# Designing a minibinder against a Leptospira helix-turn-helix protein

The target is a DNA-binding helix-turn-helix protein from Leptospira, or possibly one domain of it.

Target sequence: MKTQTPGQRIKFIRTEGLGRKLNQEEFATSIFLSQSQLSKLENDETEVSEQTAFVIEVVHGYKMDWVLKGKGSKHPLKEEIKEDLVNKFEALDRLFRKMEYYPKSKKSFDSYFKLSDKKREAVDLIIHCLLGE

Starting binder sequence: GLTPEEALREFLLIFAEMRASYREYRRREREARRRGDPEGADEAFDRFVATLLRLLALVIEVERQFREQ

Modelled complex:
């Protein structure tokens, strides 16, 4: 199977990479997508988001950078995944501690979530924090 | 769908739970290392991962809803 695009790499994971072939509905459910959303991703009709790639790493053990960019090892060791998750959590926790100590920053964060035109940007901010940029 | 205020409240609740489960994981990891028990913190790590997955599910759902608006 070709794995030159993120969609091809996701399809590889679903059909060959987990020790059995999963149908699209089953695999999509495991990563919080509809079957239709997964089908579009696998066919390269929509871009794979960083949050979706990270969920695949957490749930199925494939590195998000490999899913997104084709770079590096497909399968990190179990301890590499643990270290990656620990580091990402600690970065997010550090950000939230700053917000706890700087009420002006927390107020800006609250305001950001209340602005409907900025809802997408708020989700992006949280995801960047989780992923460590 | 969730309002922005509801989404933030839910996020903060899950994050607090994640922080607590992380502290428990680290405590058990240190204990397991002292005992030479390589699997002694696995259950606590899995609980931490479960809270992370709940947080990610919320993020994905919020992003989906906001794109439709």
């Amino acid at each position: 199977m070709k794995t030159q695009t993120p969609g091809q790499r996701i399809k590889f994971i679903r059909t060959e990479g987990l020790g059995r072939k999963l149908n699209q509905e089953e695999f999509a459910t495991s990563i919080f997508l509809s079957q239709s959303q997964l089908s579009k991703l696998e066919n390269d009709e929509t871009e794979v988001s960083e949050q979706t790639a990270f969920v695949i790493e957490v749930v199925h053990g494939y590195k998000m950078d490999w899913v997104l960019k084709g770079k590096g090892s497909k399968h990190p060791l179990k301890e590499e995944i643990k270290e990656d998750l620990v580091n990402k959590f600690e970065a997010l926790d550090r950000l939230f501690r700053k917000m706890e100590y700087y009420p002006k920053s927390k107020k800006s964060f609250d305001s950001y979530f209340k602005l409907s035109d900025k809802k997408r940007e708020a989700v992006d901010l949280i995801i960047h924090c989780l992923l460590g940029e | 769908g969730l309002t922005p205020e509801e989404a933030l409240r839910e996020f903060l609740l899950i994050f607090a739970e994640m922080r607590a489960s992380y502290r428990e994981y680290r405590r058990r990891e240190r204990e397991a290392r002292r005992r030479g028990d390589p699997e002694g913190a696995d259950e606590a790590f899995d609980r931490f991962v479960a809270t992370l997955l709940r947080l990610l599910a919320l993020v994905i759902e919020v992003e989906r809803q906001f794109r439709e608006q």

All structures and outcomes here were computed, and no affinity was measured.

## 1. Positions 18, 26, 60 and 63

The variant changed M to Y at position 18, R to W at 26, I to V at 60 and E to G at 63. On the binder's first helix, M18 lay against target F89, and R26 grazed target V86 and E90. On the second, I60 met target F32, and E63 brushed target Q51.

Predicted affinity was far lower than for the starting sequence, which remained the working design. The variant could not be placed reliably on the target. Larger aromatic side chains may have crowded the interface, or glycine may have weakened the second helix, but these effects could not be separated.

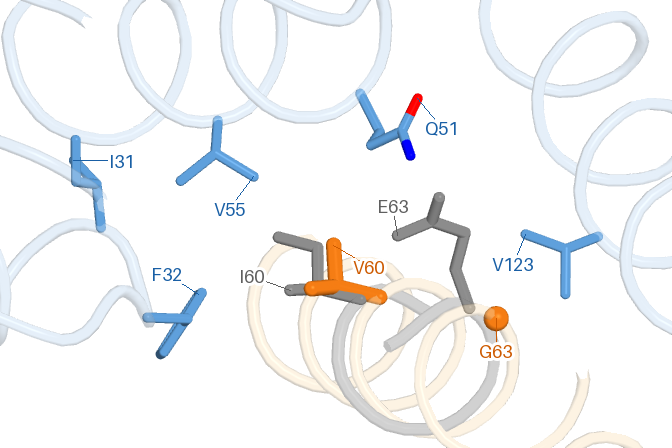
I to V at position 60 and E to G at 63, overlaid on the earlier pose near target F32, Q51 and V55, with old side chains gray, new ones orange and target residues blue. These views use one predicted model apiece and draw its polar contacts as dashes; only those that persist from model to model count as bonds in the text.

## 2. Position 48

The mutation was F to Y at position 48, in the second helix, where the phenylalanine rested against target F89.

It was computed to be strongly unfavorable and was dropped. No dependable binding arrangement emerged. Tyrosine adds only a hydroxyl, so this site probably lacked either room or a hydrogen-bonding partner for a polar group.

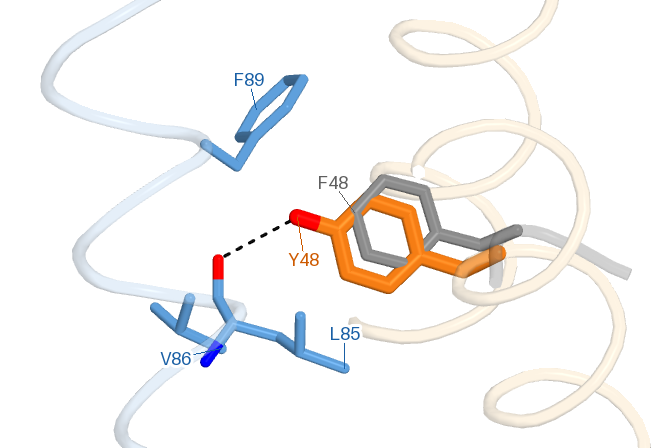
F to Y at position 48, with target L85, V86 and F89.

## 3. Positions 8, 19, 52 and 55

This variant changed L to A at position 8, R to E at 19, L to N at 52 and L to D at 55. Binder L8 touched target F109, D110 and F113. Binder R19 lay on target F89 and formed salt bridges with target D93 and E100, though close to the like-charged R97. Binder L52 met target V58 and L85, while L55 skimmed target L92.

Computed binding went down sharply, and the working design stood. The variant's position on the target was uncertain. Reversing a charge beside acidic residues and removing hydrophobic leucines were both plausible causes.

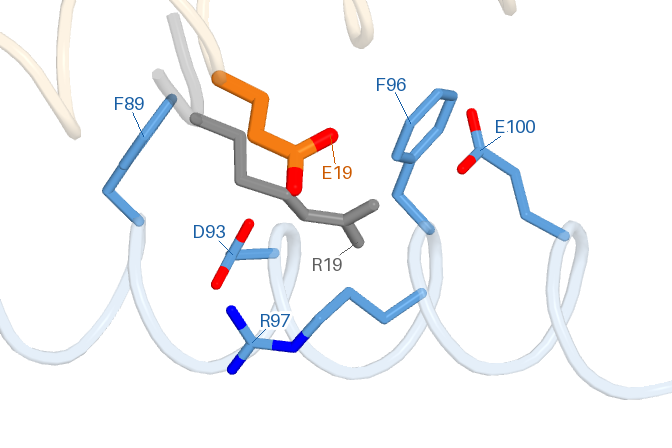
R to E at position 19, with target D93, R97 and E100.

## 4. Positions 1 and 61

The mutations were G to N at position 1, the flexible amino terminus, and E to R at 61, in the second helix. Neither original residue touched the target consistently.

The predicted effect was positive, and this variant became the working design. Neither new residue made a lasting contact, while binder L12 lost touch with target F96 and binder F15 with target D93. The contacts did not explain the gain.

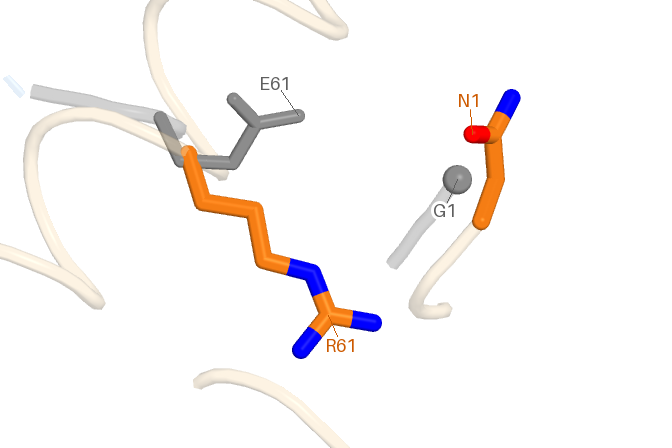
G to N at position 1 and E to R at 61, with no target residue near enough to draw.

## 5. Positions 48 and 65

Here the second helix changed from F to H at position 48 and from Q to R at 65. Binder F48 contacted target F89, whereas Q65 had no regular partner on the target.

Predicted affinity fell far below that of the working design, and both mutations were discarded. No trustworthy complex was obtained. Histidine, like tyrosine earlier, brought polarity to position 48, which suggested a need for a nonpolar ring, although R65 may have contributed.

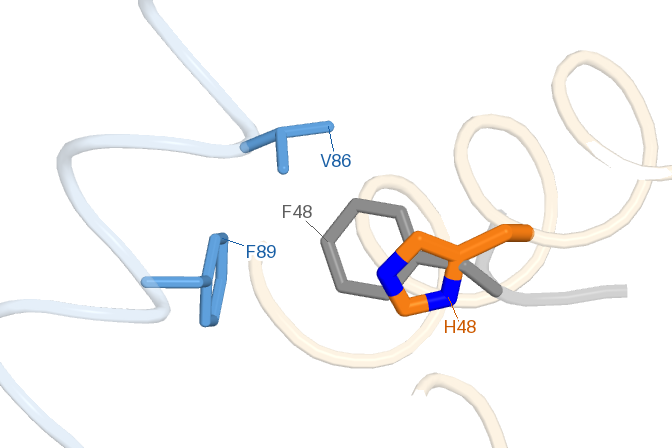
F to H at position 48, with target V86 and F89.

## 6. Positions 11, 19, 45 and 62

The variant changed F to E at position 11, R to M at 19, F to H at 45 and V to F at 62. Binder F11 sat against target F96 and I126, and R19 touched target F89 while pairing with target D93 and E100. Binder F45 leaned on target K82, and V62 on target V123.

The combination was computed to be very unfavorable and was set aside. Its placement was unreliable. A carboxylate among hydrophobic residues and an arginine's missing charge could each have been costly, but no mutation was isolated.

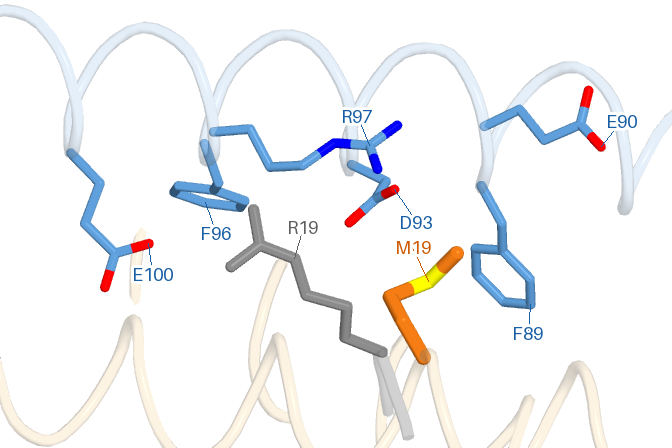
R to M at position 19, with target F89, D93 and E100.

## 7. Position 11

The mutation was F to Y at position 11, in the first helix, where the ring contacted target F96 and I126.

The predicted effect was strongly negative, so F11 stayed. Tyrosine kept the same partners, and the contacts alone did not account for the loss. One possible reason was the cost of burying a hydroxyl in a hydrophobic patch, which would also fit the earlier glutamate variant.

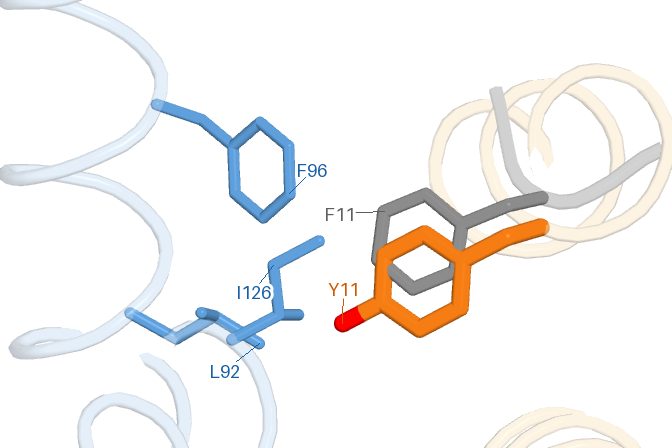
F to Y at position 11, with target L92, F96 and I126.

## 8. Positions 26 and 56

This variant changed R to I at position 26 and L to M at 56. In the working design, binder R26 formed a salt bridge with target E90, and L56 nestled against target F54 and V55.

Computed binding went down, and neither mutation was kept. Binder I26 made no persistent contact. Binder M56 retained the leucine's partners and reached target Q51 and L130, while binder L12 regained target F96. Broader contact thus did not ensure a better prediction. Losing positive charge near target E90, or introducing a more flexible methionine, may have outweighed it.

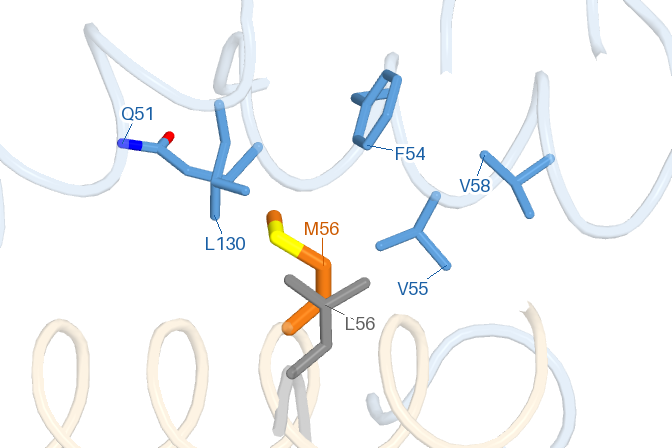
L to M at position 56, with target Q51, F54, V55 and L130.

## 9. Position 42

The mutation was D to M at position 42, in the second helix, where the aspartate made a salt bridge with target K82.

Predicted affinity was lower, and D42 was retained. Methionine found no stable partner on the target. In this pose, it probably gave up a useful charge pair without supplying any packing in return.

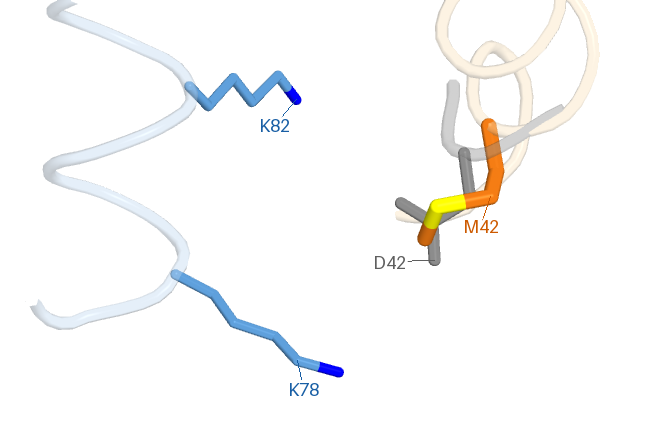
D to M at position 42, with target K78 and K82.

## 10. Positions 8, 15, 26 and 66

The changes were L to R at position 8, F to I at 15, R to E at 26 and F to A at 66. Binder L8 touched target F113, and F15 lay among target F89, L92 and F96. Binder R26 paired with target E90, while F66 covered target K119, R120 and V123.

The predicted effect was large and negative, leaving the working design in place. The binding geometry could not be established. Repulsion between binder E26 and target E90 was one candidate cause, and lost hydrophobic packing was another.

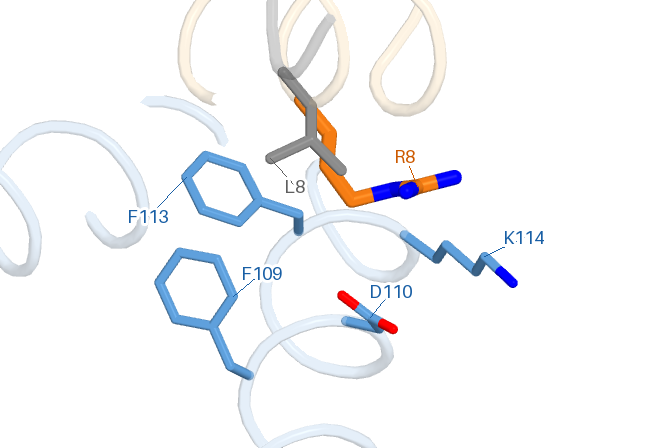
L to R at position 8, overlaid on the earlier pose near target F109, D110, F113 and K114.

## 11. Position 15

The mutation was F to L at position 15, in the first helix, where the ring met target F89, L92 and F96.

Computed binding went up, and L15 entered the working design. Leucine kept target F96, gave up F89 and L92, and reached F109, which binder L12 now touched too. A smaller hydrophobic side chain may have let the helix settle more comfortably. The earlier isoleucine had come with other mutations, so it offered no clean comparison.

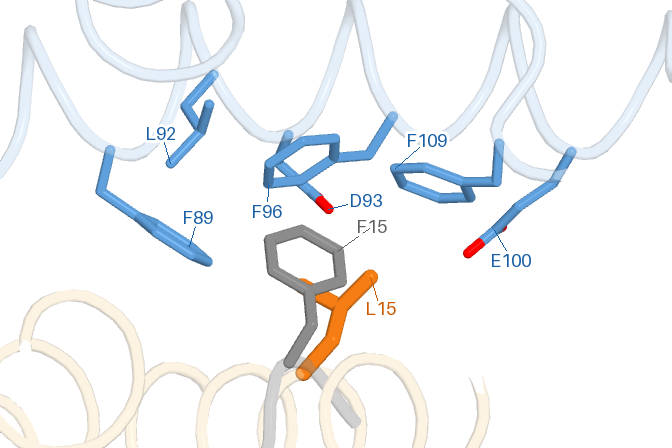
F to L at position 15, with target F89, L92, F96 and F109.

## 12. Position 43

The variant changed E to R at position 43, a second-helix residue with no sustained target contact.

Predicted affinity was essentially unchanged, and the working design kept E43. Arginine also stayed clear of the target, which probably explained why reversing the charge mattered so little.

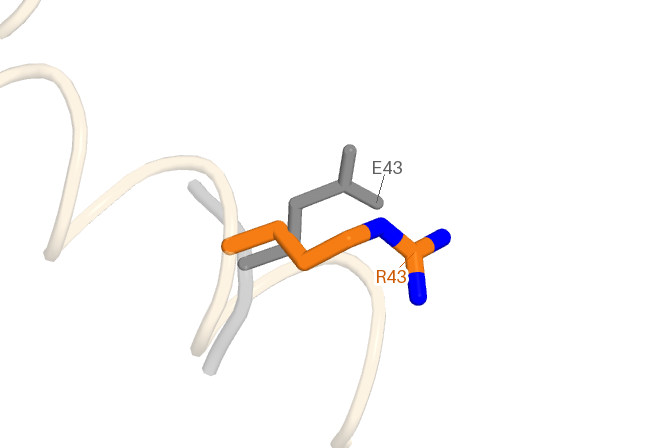
E to R at position 43, with no target residue within drawing range.

## 13. Positions 8, 56, 64 and 66

The mutations were L to N at position 8, L to K at 56, R to K at 64 and F to L at 66. Binder L8 contacted target F109 and F113, and L56 sat against target F54, V55 and V58. Binder R64 hydrogen-bonded to the backbone of target F32, and F66 touched target R120.

Together they were computed to be highly unfavorable, and none was carried forward. No convincing docked structure resulted. Placing a charged lysine against a hydrophobic surface was a likely liability, though its share of the loss was unknown.

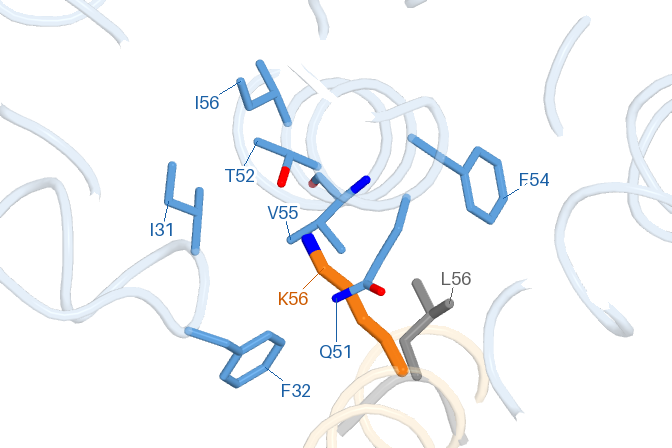
L to K at position 56, overlaid on the earlier pose near target F32, F54 and V55.

## 14. Positions 18, 26, 52 and 64

This variant changed M to T at position 18, R to K at 26, L to F at 52 and R to N at 64. Binder M18 touched target F89, and R26 paired with target E90. Binder L52 lay against target F54 and V58, while R64 hydrogen-bonded to the backbone of target F32.

Predicted affinity was much higher, and the working design took all four mutations. The binder shifted on the target. Binder T18 still touched target F89, K26 had no lasting partner, F52 fitted against target L85, K88 and F89, and N64 met target Q37. Elsewhere, binder L8 reached target I126, Y25 reached target K82, and I60 reached target V55. Binder D42 lost its salt bridges to target K78 and K82, and L56 left target V58.

Better packing in the shifted pose may have outweighed the lost charge pairs, but the gain could not be assigned to one mutation.

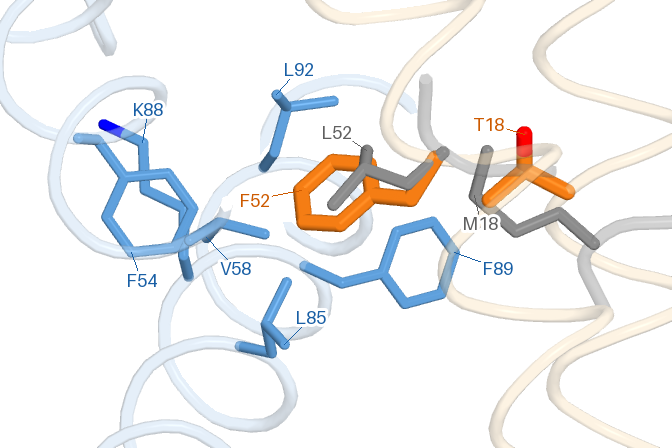
L to F at position 52 and M to T at 18, with target F54, V58, L85, K88 and F89.

## 15. Position 5

The mutation was E to D at position 5, early in the first helix, where glutamate had no consistent target partner.

The predicted effect was about neutral, and E5 remained. Aspartate made no regular contact either. Shortening a side chain outside the interface while keeping its charge apparently changed little.

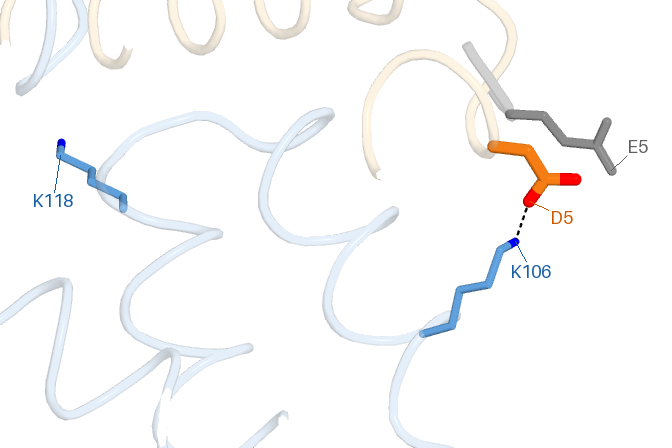
E to D at position 5, with target K106 and K118.

## 16. Positions 8 and 53

The variant changed L to I at position 8 and L to W at 53. Binder L8 touched target I126, and L53 rested on target F32 and V58.

Computed binding went down steeply, so both leucines stayed. Binder I8 had no lasting contact, while W53 kept target F32 and traded target V58 for V59. Farther away, binder Y22 lost target V86, Y25 lost target K82, and F45 lost target L85. The bulky tryptophan may have levered the binder away, though the isoleucine could also have been responsible.

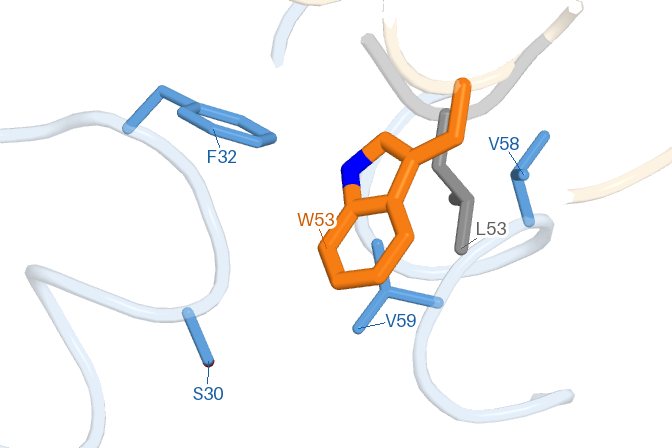
L to W at position 53, with target F32, V58 and V59.

## 17. Positions 22 and 59

The mutations were Y to K at position 22 and V to T at 59. Binder Y22 lay across target V86, F89 and E90, hydrogen-bonding to E90. Binder V59 touched target L130.

The pair was computed to be strongly unfavorable and was not adopted. Binder K22 kept target F89 and formed a salt bridge with target E90 but lost V86, while T59 still met target L130. Binder L15 and R19 gained target F89, and Y25 moved from target K82 to V86. Binder I60 lost target V55, and E63 lost its hydrogen bond to target S49. The new salt bridge probably could not make up for a missing ring, a hydroxyl beside target L130, or both.

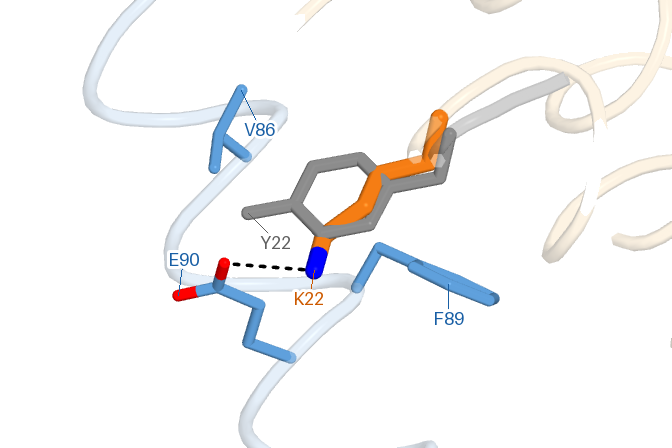
Y to K at position 22, with target V86, F89 and E90.

## 18. Position 52

The mutation was F to V at position 52, in the second helix, where the ring contacted target L85, K88 and F89.

Predicted affinity was lower, and F52 was kept. Valine reached only target L85. Binder F11 gained target L92 and F48 gained target L85, but P4 lost target K119 and Y25 lost target K82. Valine was probably too short to fill the site. This supported a large side chain here, without showing that F52 alone had caused the gain in variant 14.

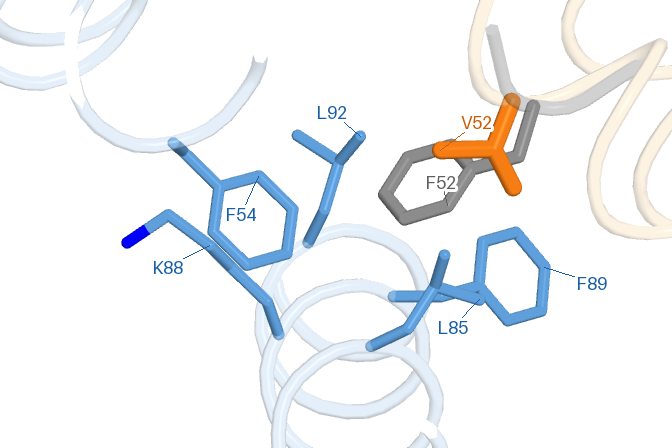
F to V at position 52, with target L85, K88 and F89.

## What the predictions favor

The best design was variant 14, with a confidently modelled interface and far higher predicted affinity than the start. It carried N1, L15, T18, K26, F52, R61 and N64.

Final binder sequence: NLTPEEALREFLLILAETRASYREYKRREREARRRGDPEGADEAFDRFVATFLRLLALVIRVENQFREQ

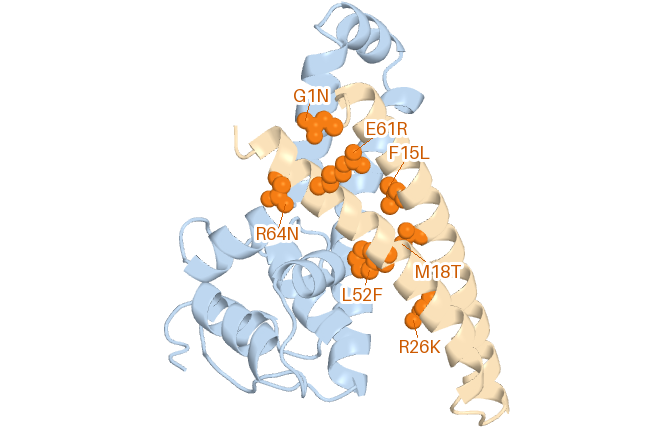
The final complex, with the target pale blue, the binder pale orange and side chains that differ from the start as orange spheres.

The predictions favor a largely hydrophobic face spanning both binder helices. Around target L85 and F89, they favor phenylalanine at binder positions 48 and 52. At target F96, they favor phenylalanine at 11 and the smaller leucine at 15. Single mutations supported each of these choices.

Other preferences rest on modelled contacts and combined mutations. These include aliphatic side chains at binder positions 53, 56 and 60 against target F32, F54, V55 and V58, and at 8 and 59 against target I126 and L130. Among polar groups, the predictions favor keeping binder R19 near target D93 and E100, and the ring and hydroxyl of binder Y22 beside target V86, F89 and E90. Binder D42 was preferred to methionine before the pose shifted, but its salt bridges were absent from the final model.

The substitutions tried at binder positions 5 and 43 made little predicted difference. The predictions most clearly disfavor a hydroxyl on the ring at 11 or 48 and a short side chain at 52. More tentatively, they disfavor tryptophan at 53, acidic residues at 19 or 26, and charges within the hydrophobic face.